The surface our binder covers is mostly helical, a spread of leucines, valines and phenylalanines with charged residues around it. It belongs to the target, a gammaproteobacterial protein containing a co-chaperone DjlA N-terminal domain.

Here is the target: MLKRLAERLNRTLAGNTAQSDTPEQREHAIRIATAVLMVDVARADNDFQEAEFELLIELIRKHFDLSTEEANQLTNAADEKAEAMVEVHQFTRQLHNSLSEDEKVRVIDLLWKVAYADGRLSKYEDSLVLKISDLLYVNRAKVMRLKDDAGRST

And here is our starting design, a 74-residue minibinder with two helices: NNPKENAIIIIIVIFLIFLHMIKKKIRKYLRLMRKTKDKEEREEYKDIIQKLFRLIREVVRIFLELIERVRRRQ

Computed backbone of the complex, before any changes:
């Protein structure tokens, strides 16, 4: 399951970016890959109802400025069951060694920004970001500063 | 063999965590958009979803940068 999602993400990202010769072409490829991945995750989610999925597709089309053909690619993607809770504990040491300090800080900053995207922070989101920061061995004072920054940015 | 595969798995785990959080918030606000009759509330919910779209785009960019760094180690 995780391996199949990883392969699909890699194919989608590599296929869309491998032919990019200019910065503008690369940004377009990232935009398309992002849209495809969002649809794949939503389609695999049993909690998304058909009407919610259709609204999501329309919002994606408009936000990412997709052509009709690009939008059709989103609706024709294969069904995959990708909803699995990943147990991150077993990767603790390997997780720390795989990212630079700057990369760890960027990840934590984005996690807080996602958690605060609607101006609210649930206990689940708070706990999850803190757990990830522990696995990355990021200084807790820095983690909390990033949290405060994201909360103020609304 | 194991170091590169482990690095890729870890990057994917981080990406899945982002997708899980973003998906839950997007679904919440899609549902609210369908239920509300108030034009201002609907626009507010749409703005939150658009902010989440911008955030997931940044996540995808970081994910690509991490994968490219692993690949450049050859």
């Amino acid at each position: 399951m995780l391996k199949r999602l990883a392969e699909r993400l890699n194919r989608t990202l590599a296929g869309n970016t491998a032919q990019s010769d200019t910065p503008e072409q690369r940004e377009h490829a990232i935009r398309i890959a992002t849209a495809v991945l969002m649809v794949d995750v939503a389609r695999a989610d049993n909690d998304f109802q058909e009407a919610e999925f259709e609204l999501l597709i329309e919002l994606i089309r408009k936000h990412f400025d997709l052509s009709t053909e690009e939008a059709n690619q989103l609706t024709n993607a294969a069904d995959e069951k990708a909803e699995a809770m990943v147990e991150v504990h077993q990767f603790t040491r390997q997780l720390h060694n795989s990212l630079s300090e700057d990369e760890k800080v960027r990840v934590i900053d984005l996690l807080w920004k996602v958690a605060y995207a609607d101006g609210r922070l649930s206990k689940y989101e708070d706990s999850l970001v803190l757990k990830i920061s522990d696995l990355l061995y990021v200084n807790r004072a820095k983690v909390m500063r990033l949290k405060d920054d994201a909360g103020r940015s609304t | 063999n194991n170091p590169k595969e482990n690095a890729i798995i870890i990057i994917i785990v981080i990406f899945l965590i982002f997708l899980h959080m973003i998906k839950k918030k997007i679904r919440k606000y899609l549902r609210l958009m369908r239920k509300t009759k108030d034009k201002e509330e609907r626009e507010e919910y749409k703005d939150i979803i658009q902010k989440l779209f911008r955030l997931i785009r940044e996540v995808v960019r970081i994910f690509l940068e991490l994968i490219e760094r692993v690949r450049r180690r050859q």

We infer the effect of each sequence change from modelling, so structures and outcomes alike are computed, not measured. Each mutant is built on the best design so far, which we call the template. Substitutions are always in the binder, and the residues they touch are the target's.

## Mutant 1

We begin with I10A and R27K, in the first helix. Ile10 rests on the target's Phe91, Gln94 and Leu95, and Arg27 on Asp47 and Phe48. Set against the template, the mutant's predicted binding is superior, so we keep both. Alanine still reaches Phe91 and Leu95, while lysine forms salt bridges with Asp45 and Asp47. That charge pairing may explain the gain, though neither substitution is tested alone.

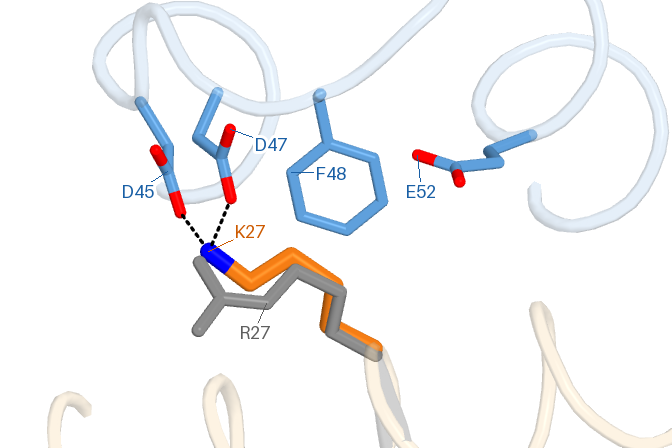
R27K beside the target's Asp45, Asp47 and Phe48, with the old side chain gray, the new one orange and target residues blue. Only one of the repeated predictions is pictured each time, with dashes for its possible hydrogen bonds; a bond that most other predictions lack is treated as absent in the text.

## Mutant 2

Next come H20F, L64F and E68N. His20 grazes the target's Tyr124, Leu64 meets Leu13 and Thr17, and Glu68 pairs with Arg26. If these go ahead, the template is expected to remain the better binder. Phe20 finds no steady partner, Phe64 trades Leu13 for Arg26, and Asn68 loses the salt bridge. Poorer nonpolar packing may contribute.

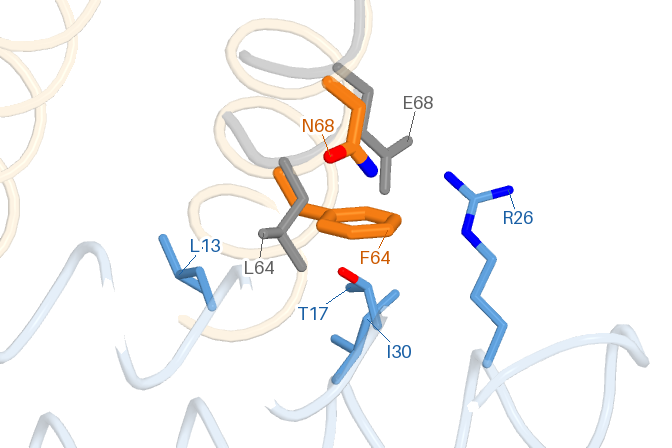
L64F and E68N near the target's Leu13, Thr17 and Arg26.

## Mutant 3

Now take P3E and I14L. Pro3 has no steady contact, and Ile14 touches the target's Leu95. The predicted call on binding is an improvement, and this becomes the template. Leu14 adds Val107, perhaps fitting this hydrophobic patch better. Glu3 makes no lasting contact, but removing proline could steady the helix.

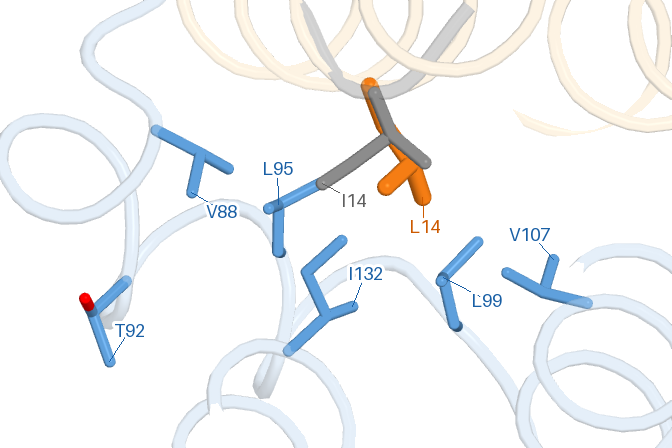
I14L among the target's Leu95, Leu99, Val107 and Ile132.

## Mutant 4

Here we have H20Q, R57E and I62F. His20 brushes the target's Tyr124, Arg57 engages Glu27 and Arg31, and Ile62 lies on Arg106 and Leu110. Against the template, modelled binding comes out better, and all three carry forward. Phe62 adds Glu103 and Val107, while Gln20 just reaches Val41. Glu57 swaps a salt bridge for a like charge near Glu27, so the ring's broader packing is the more plausible benefit.

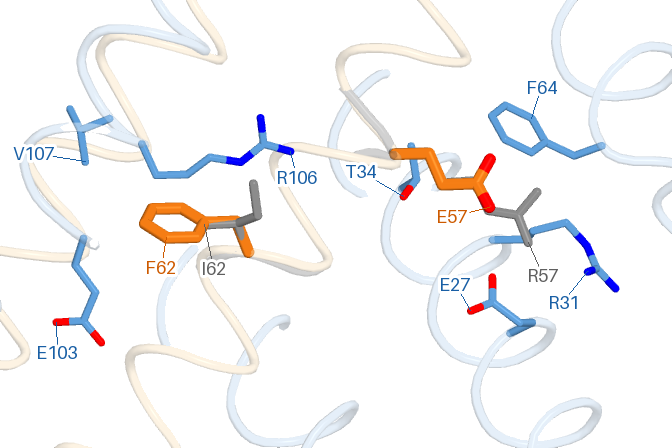
R57E and I62F with the target's Glu27, Arg31, Arg106 and Val107.

## Mutant 5

I22M and M33L alter residues touching the target's Val114 and Leu55, respectively. For this target, the mutant is predicted to be about as good a binder as the template, which stays. Both contacts survive, suggesting that similar hydrophobic side chains are interchangeable here.

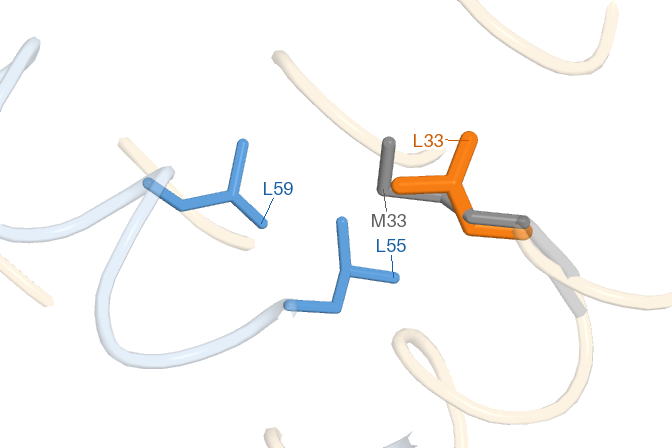
M33L beside the target's Leu55 and Leu59.

## Mutant 6

Consider L30W, I49F and E58L. Leu30 nestles against the target's Phe48, Leu55 and Leu56, Ile49 meets Leu59, and Glu58 pairs with Arg106 and touches Leu110. Set beside the template, the mutant's computed binding is inferior. Phe49 keeps Leu59, but Trp30 makes only glancing contacts and Leu58 has no steady partner. Tryptophan may be too bulky for this spot, and the lost salt bridge may add to the cost.

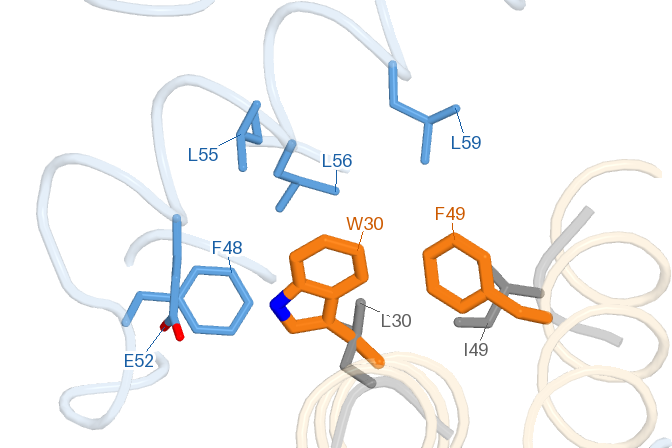
L30W and I49F near the target's Phe48, Leu55, Leu56 and Leu59.

## Mutant 7

We turn to V13F, I22V and I67L. Val13 contacts the target's Leu2, Val86 and Phe91, Ile22 meets Val114, and Ile67 meets Leu13. With these in place, we expect the template to be roughly matched as a binder, so it stays. Phe13 keeps the same partners, Val22 adds Met38, and Leu67 shifts to Leu9. The extra bulk at 13 apparently buys little.

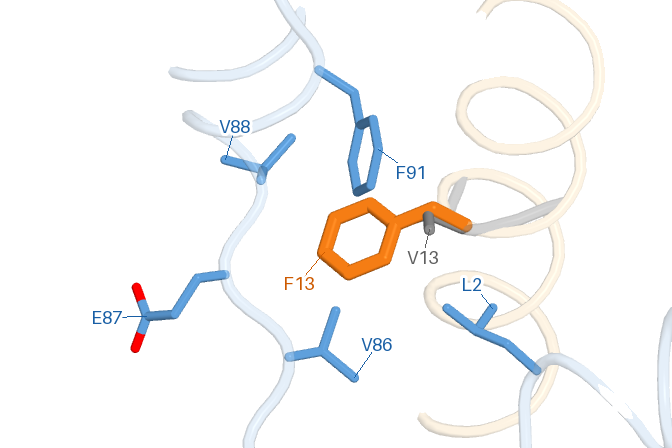
V13F among the target's Leu2, Val86 and Phe91.

## Mutant 8

Now for L14F, K25F and R31N. Leu14 sits among the target's Leu95, Val107 and Ile132. Lys25 bridges Asp118 and Glu125 and hydrogen-bonds to the Ala115 backbone, while Arg31 bridges Asp47 and Glu52. The modelled verdict is weakened binding, and we drop them. Phe14 loses Val107 but finds Thr92 and Leu136. Phe25 merely lies against the surface, and Asn31 scarcely reaches Glu52. Stripping positive charge from two acidic patches is the likely problem.

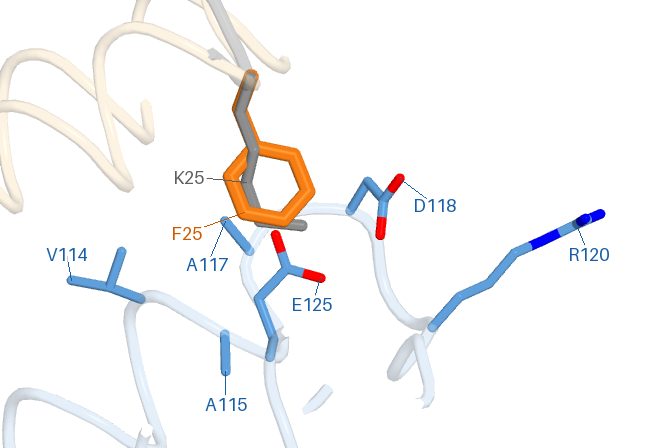
K25F beside the target's Ala115, Asp118 and Glu125.

## Mutant 9

Next are A10K, E68A and R71K. Ala10 touches the target's Phe91 and Leu95, Glu68 meets Leu13 and pairs with Arg26, and Arg71 hydrogen-bonds to Asn10. Mutant and template come out about equivalent in predicted binding, so nothing is kept. Lys10 trades Phe91 for a hydrogen bond to Gln94, and Lys71 holds Asn10. Ala68 gives up the salt bridge, hinting that its loss alone does not explain mutant 2.

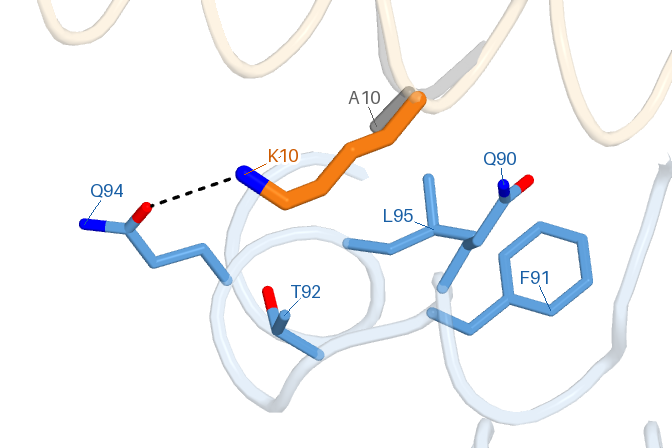
A10K near the target's Phe91, Gln94 and Leu95.

## Mutant 10

With L52F and L66I, we change one residue on the target's Ala117 and another on Leu99 and Glu103. The mutant is modelled as binding about as well as the template, which we retain. Phe52 adds Asp118 and Ile66 keeps both partners, so the packing seems largely preserved.

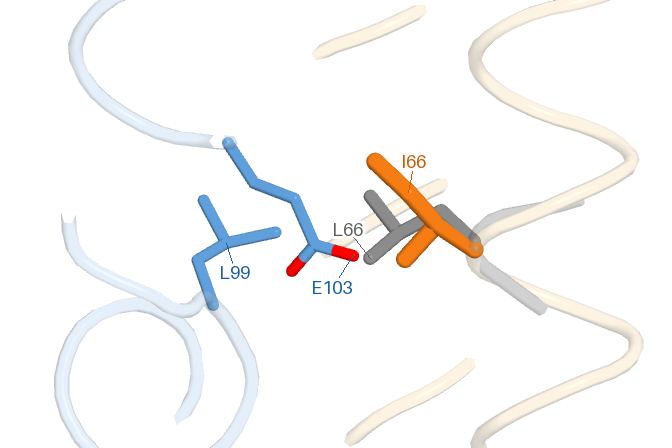
L66I beside the target's Leu99 and Glu103.

## Mutant 11

Take N6L and Q50R, where Asn6 skims the target's Gln94 and Gln50 skims His63. Compared with the template, predicted binding is essentially indistinguishable, and we keep neither. The replacements touch those partners just as lightly, probably too lightly for their chemistry to matter.

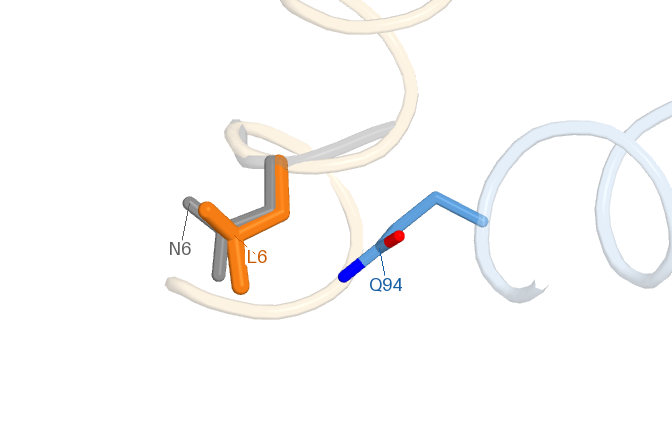
N6L beside the target's Gln94.

## Mutant 12

Here are V13A, L64I and L66A. Val13 meets the target's Leu2, Val86 and Phe91, Leu64 meets Leu9, Thr12 and Leu13, and Leu66 meets Leu99 and Glu103. If we make these substitutions, the template should be about matched in computed binding, so it stands. Ala13 keeps only Phe91, Ile64 only Leu13, and Ala66 hardly reaches its partners. The lost contacts seem dispensable.

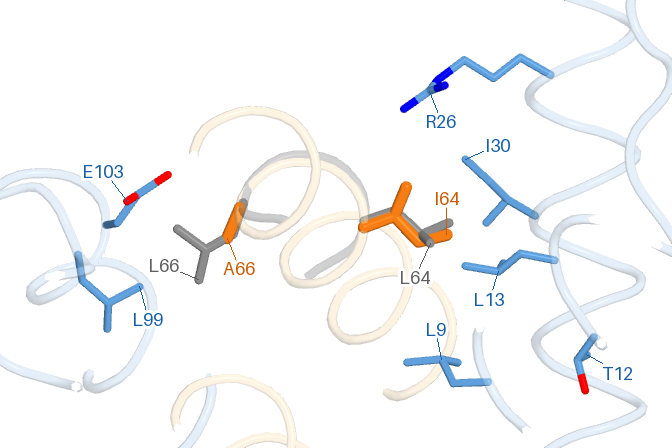
L64I and L66A with the target's Leu9, Leu13, Leu99 and Glu103.

## Mutant 13

Now V13A comes with F15E and I56A. Val13 touches the target's Leu2, Val86 and Phe91, Phe15 covers Leu5, Leu9 and Leu37, and Ile56 meets Thr34 and Met38. The predicted call is improved binding, giving us a new template. Ala13 keeps Leu2 and Phe91, Glu15 only grazes Leu9, and Ala56 keeps Met38. Those thinner contacts do not explain the gain. Perhaps less bulk lets the helices settle, since the binder's Gln20 now hydrogen-bonds to the Ala84 backbone and its Lys23 pairs with Glu83.

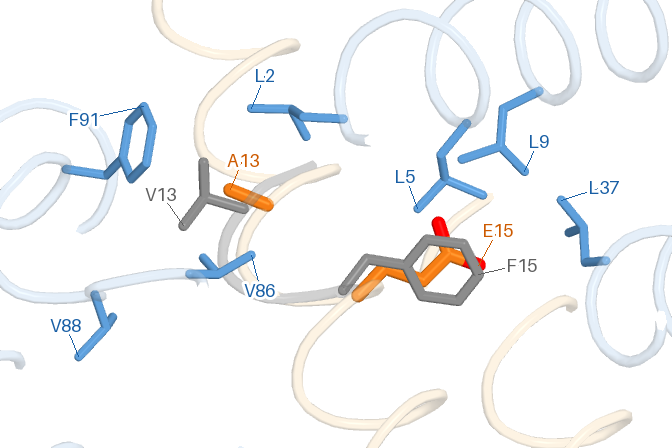
V13A and F15E near the target's Leu2, Leu5, Leu9, Leu37 and Phe91.

## Mutant 14

A13G and L19I change an alanine on the target's Leu2 and Phe91 and a leucine on Leu37. Versus the template, modelled binding is about equivalent, and neither carries forward. Gly13 makes only faint contacts while Ile19 adds Met38 and Val41, so the effects may be small or may cancel.

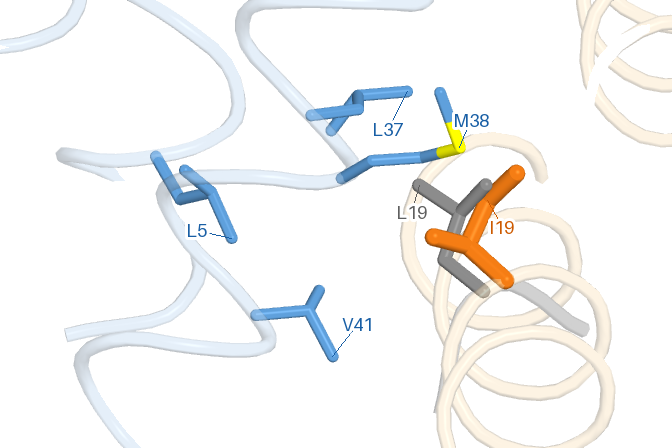
L19I beside the target's Leu37, Met38 and Val41.

## Mutant 15

Next, I11T and E68Y. Ile11 rests on the target's Leu99, and Glu68 pairs with Arg26. We predict a binder about as good as the template, which remains. Thr11 brushes Leu95 and Ser98, and Tyr68 lies on Leu13. Again, the bridge to Arg26 appears optional.

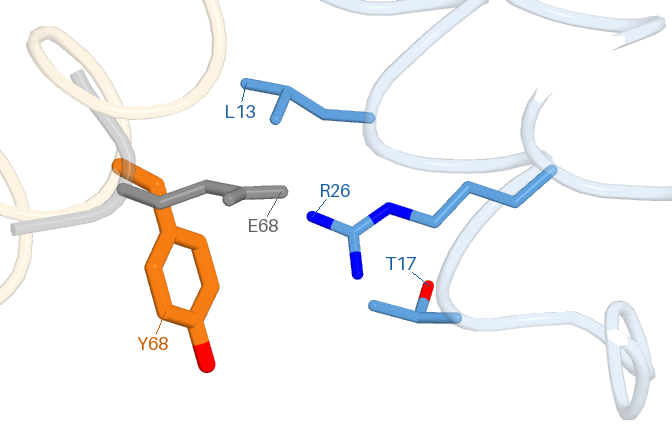
E68Y near the target's Leu13, Thr17 and Arg26.

## Mutant 16

Consider Y29F and E57A. Tyr29 hydrogen-bonds to the target's Asp118, and Glu57 sits near the like-charged Glu27. Set against the template, computed binding is much the same, so we pass on both. Phe29 still touches Asp118 without the hydrogen bond, and Ala57 meets Thr34. Relief of repulsion may offset the lost bond, or both may be minor.

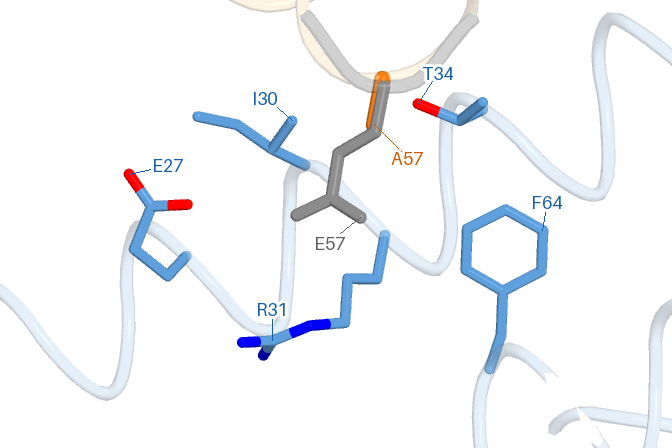
E57A near the target's Glu27, Arg31 and Thr34.

## Mutant 17

We come to E15F, R54Y and R71N. Glu15 grazes the target's Leu9, Arg54 grazes His63, and Arg71 hydrogen-bonds to Asn10. If these go in, the template is predicted to be roughly equalled, and it stays. Phe15 regains Leu9 and Leu37, Tyr54 remains marginal, and Asn71 loses the bond. Glutamate at 15 therefore seems unlikely to account for mutant 13 by itself.

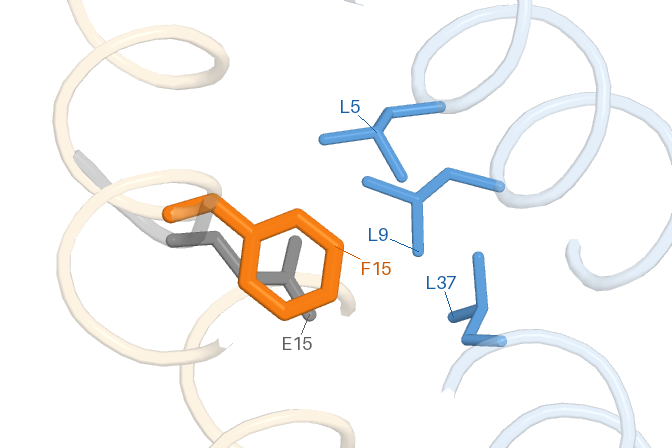
E15F beside the target's Leu5, Leu9 and Leu37.

## Mutant 18

Now A10G, A13Q and I26V. Ala10 touches the target's Phe91 and Leu95, Ala13 touches Leu2 and Phe91, and Ile26 skims Met38 and Leu56. The modelled verdict is binding essentially unchanged, so the template holds. Gly10 and Val26 make slight contacts, while Gln13 lies on Val86 and Phe91. The surface around Phe91 seems to accept varied side chains.

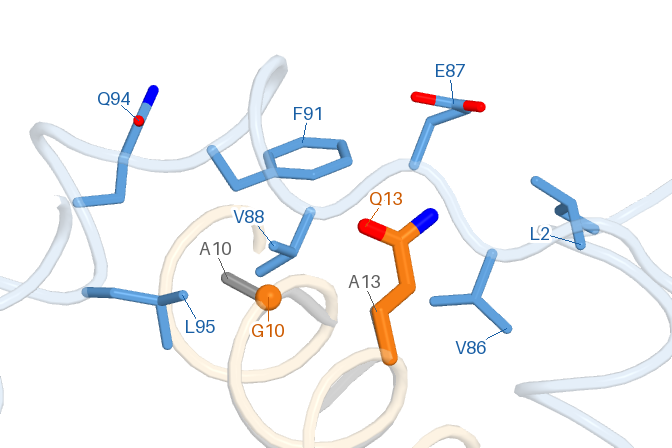
A13Q and A10G near the target's Val86, Phe91 and Leu95.

## Mutant 19

Take K23I and Q50L. Lys23 lies across the target's Val41, Ala42 and Phe48 and bridges Asp45 and Glu83, while Gln50 brushes His63. Against the template, predicted binding is about level, and we keep neither. Ile23 loses both bridges but adds Met38, and Leu50 settles on His63. Added packing may compensate for the lost charge pairs.

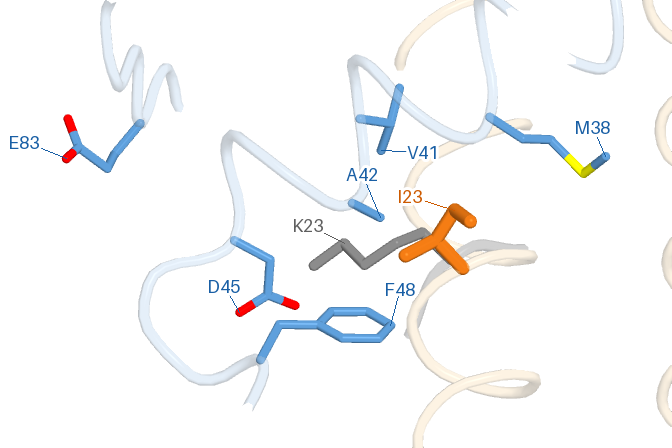
K23I among the target's Met38, Val41, Asp45, Phe48 and Glu83.

## What the target asks of a binder

Our best design is mutant 13, carrying P3E, I10A, V13A, I14L, F15E, H20Q, R27K, I56A, R57E and I62F. It is predicted to bind far better than the starting design, with a confidently modelled interface.

Here is its sequence: NNEKENAIIAIIALELIFLQMIKKKIKKYLRLMRKTKDKEEREEYKDIIQKLFRLAEEVVRFFLELIERVRRRQ

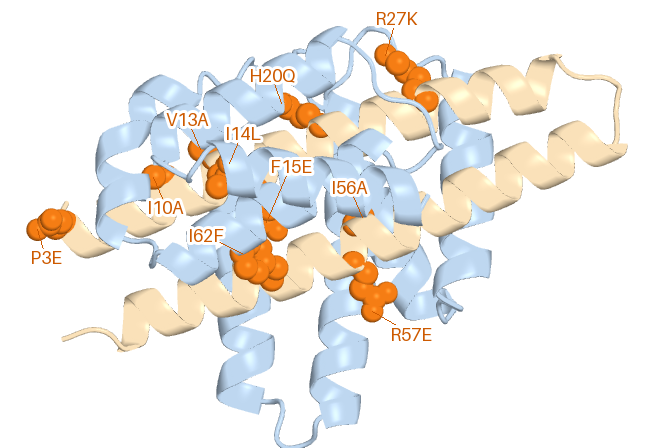
The final complex, with the target pale blue, the binder pale orange and side chains that differ from the start as orange spheres.

Since substitutions always came in groups, any lesson about one position is an inference. The predictions favor hydrophobic binder residues along the core: Leu14 on the target's Leu95 and Val107, Phe62 on Val107 and Leu110, and Leu30 on Phe48, Leu55 and Leu56. The binder's Phe18, Met21 and Phe53 also pack broadly, though we never varied them.

They also favor positive charge facing the acidic patches: the binder's Lys25 toward Asp118 and Glu125, Lys27 toward Asp45 and Asp47, and Arg31 toward Asp47 and Glu52. Alanine suffices at binder positions 10, 13 and 56, and the salt bridges from 23 and 68 look replaceable.

What the predictions discourage are the combinations that put large rings at 14, 30 or 64 while removing charge from 25, 31 or 58, or placing phenylalanine at 20. Seek side chains that fit, because extra hydrophobic bulk brings no dependable gain in predicted binding.